Q: The target is RelE, an addiction module toxin from an unclassified Bacteroides, and the binder is a nanobody.

Target sequence: MIRRIIFHKHHFLEFYQNLDSEVQEKIEYVFYIIRNSEIIPSKFFKSLEGAEGLYEIRIQFSNNIFRIFCFFDEDHIVILLHGLQKKSQKLLKKEIIKAAYLRQEYYREKGIKKS

Starting nanobody: QVQLQESGGGLVQAGGSLRLSCAASGGTFRLGAMAWFRQAPGKAREFAAGISIGGGDTDYEDSVKGRFTISRDNAKNTMYLQMNSLKPEDTAVYYCAAGLSDLGSDAGDPNNWAYWGKGTQVTVSS

Modelled complex:
Amino acid sequence: MIRRIIFHKHHFLEFYQNLDSEVQEKIEYVFYIIRNSEIIPSKFFKSLEGAEGLYEIRIQFSNNIFRIFCFFDEDHIVILLHGLQKKSQKLLKKEIIKAAYLRQEYYREKGIKKS
Amino acid sequence: QVQLQESGGGLVQAGGSLRLSCAASGGTFRLGAMAWFRQAPGKAREFAAGISIGGGDTDYEDSVKGRFTISRDNAKNTMYLQMNSLKPEDTAVYYCAAGLSDLGSDAGDPNNWAYWGKGTQVTVSS
């Protein structure tokens, strides 16, 4: 295991719990890849253009695309922020802004605890 | 899907020891962490100890530090809680929990844990 995946609060878990079991299984497979593979295949993991340091985990099941926004706190710690199912490009921009806000929240809370 | 089964609870005198086990089955490759919560009569379910599966990082509630040791056998998908120097206030139902997230700063929130066992009773007599 070469990476850790940590959920920031429970936004992702709330999203995850409402998904069909087959989608849940694909997400868990991709998490296994992220935790254990030196190179994460780009079909599962991409940087977000115009959002420095943010990434998306992508899961495709049938005609549906699921996206999980995340970032690296350290080289090997992946912080999951929230997930969504396929959206219009306009709504996707709103969800990226939400992900950036959640990352700021993560660091604010970490600074309080660590100081 | 993931199923958790606790064992090892029982009655013990104050100062004694018990070892709890939690066997996990059904898709355990998906787990990032496991934990023990406990619920004393009339109280909320509270975090006692947790362990990250991949890194072995551990966390303990202050009242059990130095007395309880959490460990895991990866080959058996089994988590253990060695409880030493038991006190009457350790009396509770102990629950195994498992989550998709690795162990983080909000491990104490029961809502962050996706899978739960049915619990095992630990009773510490004076």

Where is the site?

A: It spans the target's strand from Arg4 to Phe7, loop residues including Met1, Lys9 and His10, and helical residues including Leu13, Tyr16, Glu28 and Arg35. Numbering is sequential along each chain, not by an antibody scheme. All structures and binding outcomes here are computed rather than measured.

Q: What does the first nanobody mutation, p.Asp102Ser in CDR3, do?

A: It ranks worse than the starting design, which remains the template, meaning the best design so far. Asp102 lies against target Arg4 and Ile5, hydrogen-bonds to Ile5's backbone and forms a salt bridge with Arg35. Serine keeps only the backbone-to-backbone bond, suggesting that the lost side-chain interactions matter.

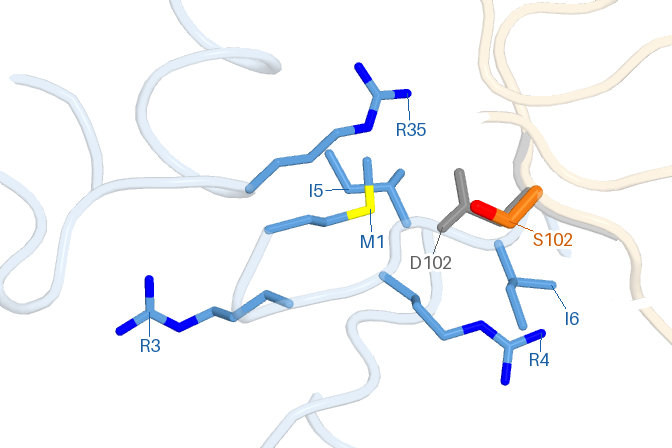
The p.Asp102Ser mutation, old side chain gray and new orange, with target Met1, Arg4, Ile5 and Arg35 in blue. Throughout, dashed lines are the polar contacts of just the one model drawn; the text follows the consensus of the predictions, so the two can differ.

Q: And p.Ser101Leu, next door?

A: The predicted effect is strongly negative. Ser101 rests against target Phe7 and hydrogen-bonds to its backbone. Leucine is bulkier and lacks the hydroxyl, plausible reasons why this variant cannot be placed reliably.

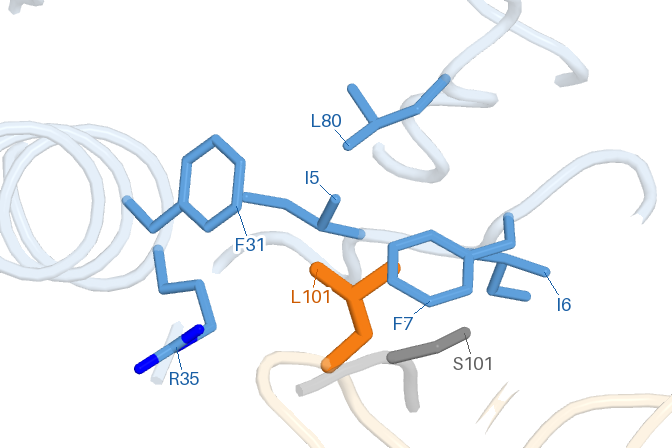
Shown is p.Ser101Leu with target Ile5, Phe7, Phe31 and Arg35.

Q: What about p.Asn111Thr, further along CDR3?

A: The ranking hardly moves, so the template stays. Both small polar residues only graze target Leu13, apparently leaving little to gain or lose.

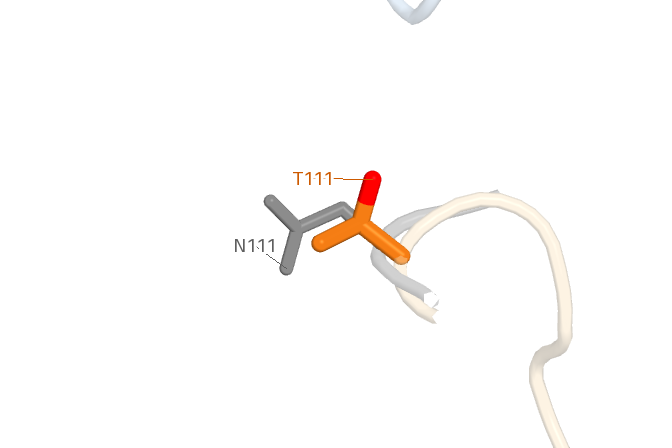
Shown is p.Asn111Thr, with no target residue near enough to draw.

Q: How does p.Ser101Phe fare?

A: It ranks far worse, with no dependable binding arrangement. A phenyl ring cannot replace serine's hydrogen bond to the backbone of target Phe7, and it may not fit.

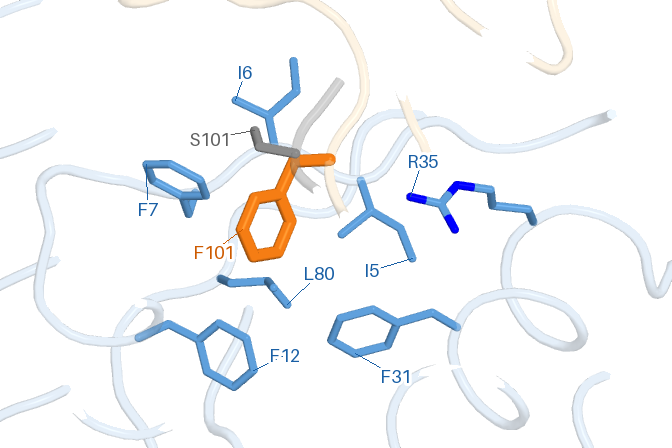
Shown is p.Ser101Phe with target Ile5, Phe7, Phe12 and Phe31.

Q: And p.Asp102Trp?

A: The calculation strongly disfavors it, and the complex becomes uncertain. Tryptophan lacks the charge that pairs with target Arg35 and probably crowds the strand at Ile5.

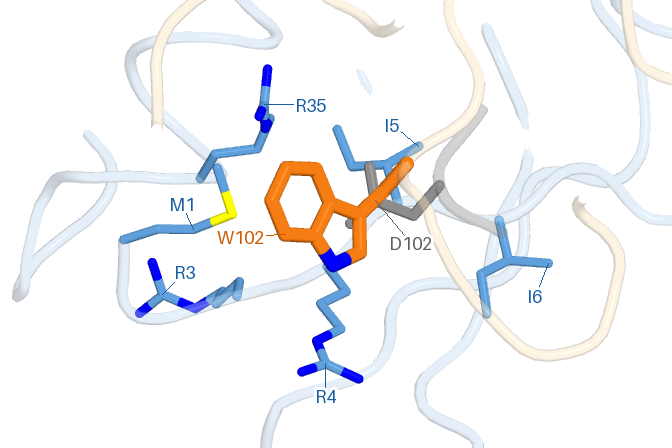
Shown is p.Asp102Trp with target Arg4, Ile5 and Arg35.

Q: What happens with p.Ser101Tyr?

A: It underperforms badly in silico, without a trustworthy placement. Tyrosine has a hydroxyl, but presumably too far out to mimic serine's bond to target Phe7. Together with leucine and phenylalanine, it suggests that space here is tight.

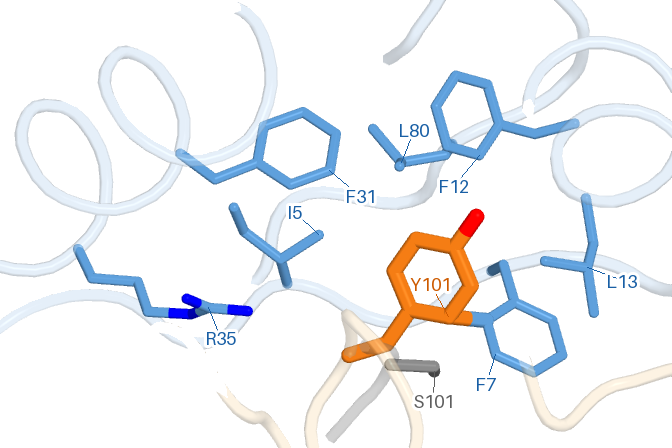
Shown is p.Ser101Tyr with target Phe7, Phe12, Leu13 and Phe31.

Q: What does p.Ala114Ile do in CDR3?

A: It ranks better and becomes the template. Alanine scarcely reaches target Leu13, whereas isoleucine settles against it. The larger side chain likely buries more hydrophobic surface on that helix.

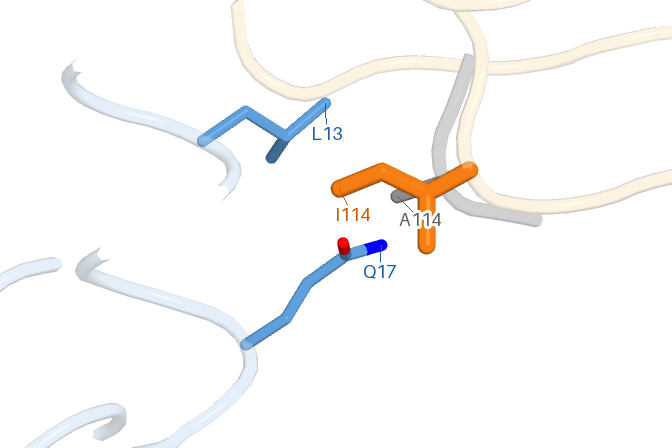
Shown is p.Ala114Ile with target Leu13 and Gln17.

Q: And p.Gly54Arg in CDR2?

A: The predicted effect is about neutral, and the template is unchanged. Arginine turns glycine's marginal contact with target Met1 into packing, but brings positive charge near target Arg35. The two effects may cancel.

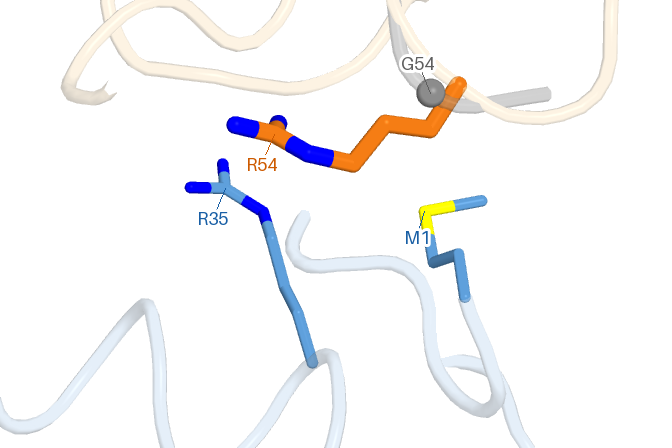
Shown is p.Gly54Arg with target Met1 and Arg35.

Q: How about p.Leu103Phe in CDR3?

A: This variant is expected to be a weaker binder. Its backbone still hydrogen-bonds to target Arg4, but binder Asp57 loses its salt bridge to that arginine, and binder Asp102 its packing against target Ile5. The ring may disturb its neighbors.

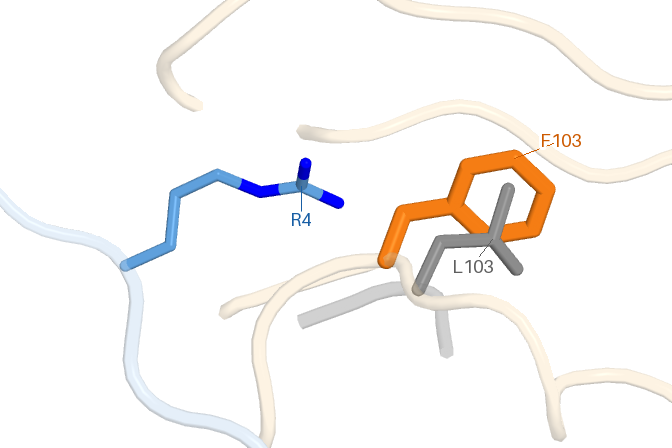
Shown is p.Leu103Phe with target Arg4.

Q: What comes of p.Asp102Ile?

A: It ranks far worse, and no reliable complex emerges. Isoleucine cannot form aspartate's salt bridge with target Arg35, and its branched, nonpolar side chain probably suits this polar spot poorly.

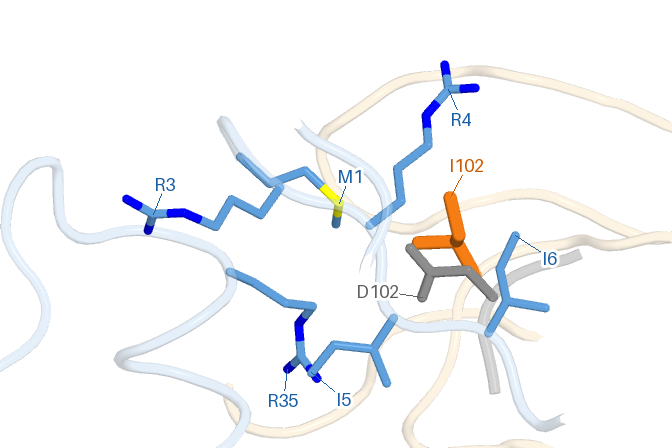
Shown is p.Asp102Ile with target Arg4, Ile5 and Arg35.

Q: And p.Asn112Glu in CDR3?

A: It ranks about level with the template and is not kept. Asparagine's hydrogen bond to target His10 gives way to glancing contacts with Phe7, Lys9, His10 and Leu13. That bond seems dispensable, and the new charge finds no salt bridge.

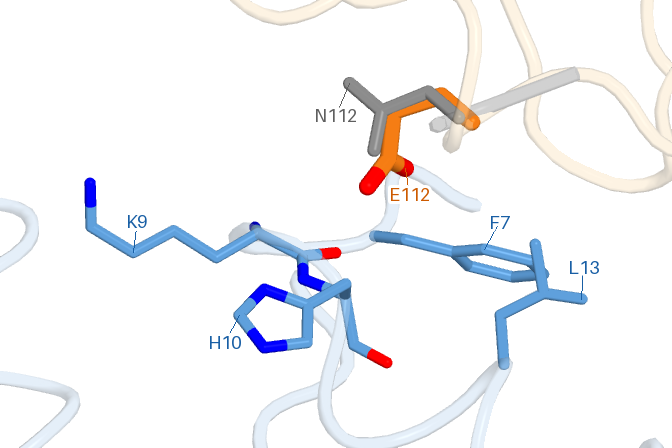
Shown is p.Asn112Glu with target Phe7, Lys9, His10 and Leu13.

Q: What about p.Ser52Asn in CDR2?

A: The calculation favors it, so it joins p.Ala114Ile in the template. Either residue only brushes target Arg4, and binder Leu103 loses its backbone hydrogen bond to that arginine. These contacts do not explain the gain.

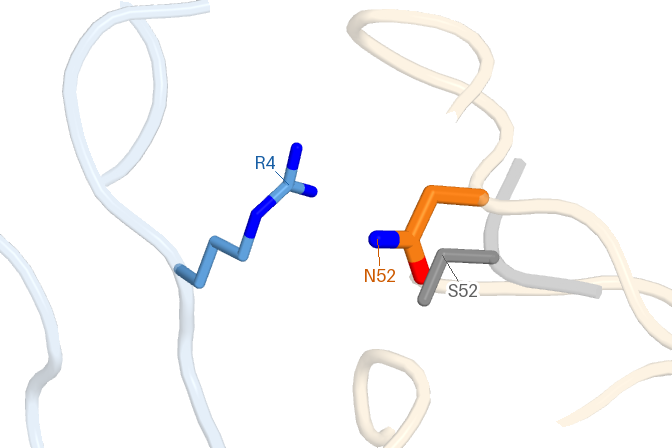
Shown is p.Ser52Asn with target Arg4.

Q: How does the step p.Gly54Arg + p.Ser105Pro turn out?

A: The pair outperforms the template in silico, and both are carried forward. Arg54 again lies against target Met1, near the like-charged Arg35. In CDR3, Ser105's hydrogen bond to target Lys113 is replaced by light proline contacts with target Ile6, Tyr106 and Lys113.

Binder Asp106 gains packing against target Lys9 and a hydrogen bond to its backbone, though it also nears the target's negative Glu109. Binder Asp109 and Asn112 lose hydrogen bonds to target His10. Proline may stiffen the loop helpfully, but it is never tested alone, and p.Gly54Arg's neutral result comes from an earlier template, so the credit belongs to the pair.

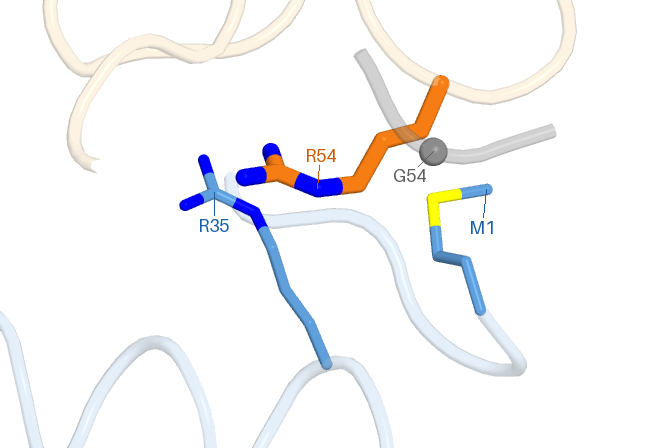
Shown is p.Gly54Arg from this step, with target Met1 and Arg35.

Q: What does p.Asp102Gly do?

A: The predicted effect is negative. Glycine preserves the backbone hydrogen bond with target Ile5 but gives up the Arg35 salt bridge and the packing against Arg4 and Ile5. Backbone pairing alone apparently falls short.

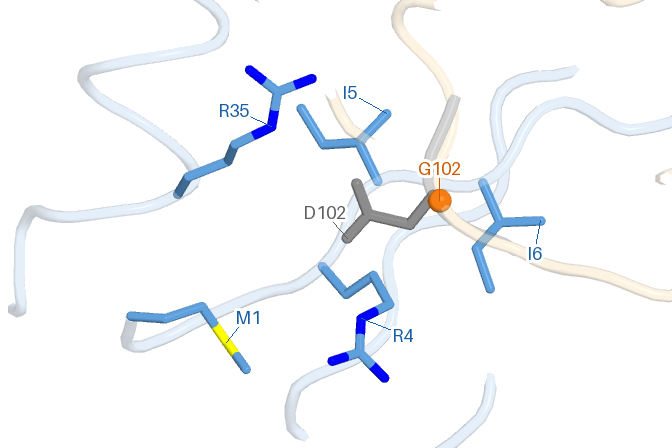
Shown is p.Asp102Gly with target Arg4, Ile5 and Arg35.

Q: And p.Asp102Asn?

A: It ranks worse. Asparagine keeps the packing and backbone pairing and adds a hydrogen bond to target Ile5's backbone, while binder Arg54 no longer sits close to target Arg35. However, the salt bridge to Arg35 becomes an ordinary hydrogen bond. With shape nearly conserved, this points to the negative charge itself.

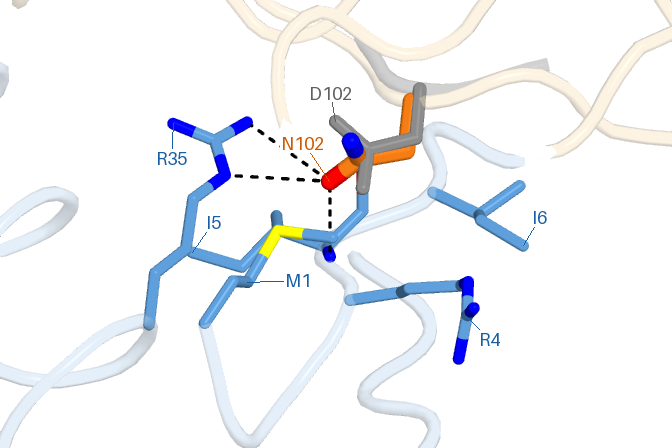
Shown is p.Asp102Asn with target Arg4, Ile5 and Arg35.

Q: Which design is best overall?

A: The one carrying p.Ser52Asn + p.Gly54Arg + p.Ser105Pro + p.Ala114Ile. It ranks far better than the start, and its interface is predicted with confidence.

Final nanobody: QVQLQESGGGLVQAGGSLRLSCAASGGTFRLGAMAWFRQAPGKAREFAAGINIRGGDTDYEDSVKGRFTISRDNAKNTMYLQMNSLKPEDTAVYYCAAGLSDLGPDAGDPNNWIYWGKGTQVTVSS

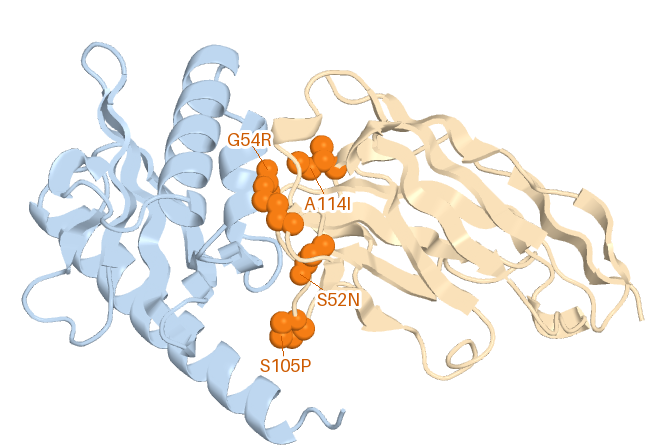
The final complex, target pale blue and binder pale orange, with side chains that differ from the start as orange spheres.

Q: What does this target want from a binder?

A: The predictions favor a CDR3 lying along the target's strand. Binder Leu100 supplies hydrophobic contact with target Phe7 and Tyr16, small polar Ser101 bonds to Phe7's backbone, and negative Asp102 engages target Ile5 and Arg35. Around this core, binder Arg30, Asp57 and Asp106 form salt bridges with target Glu28, Arg4 and Lys9 respectively, although no mutation tests those binder residues or Leu100.

The calculation also favors hydrophobic isoleucine at binder position 114 against target Leu13, asparagine at 52, and Arg54 together with Pro105. It disfavors phenylalanine at 103, every tested replacement of Asp102 and, most strongly, bulky side chains at 101 or 102.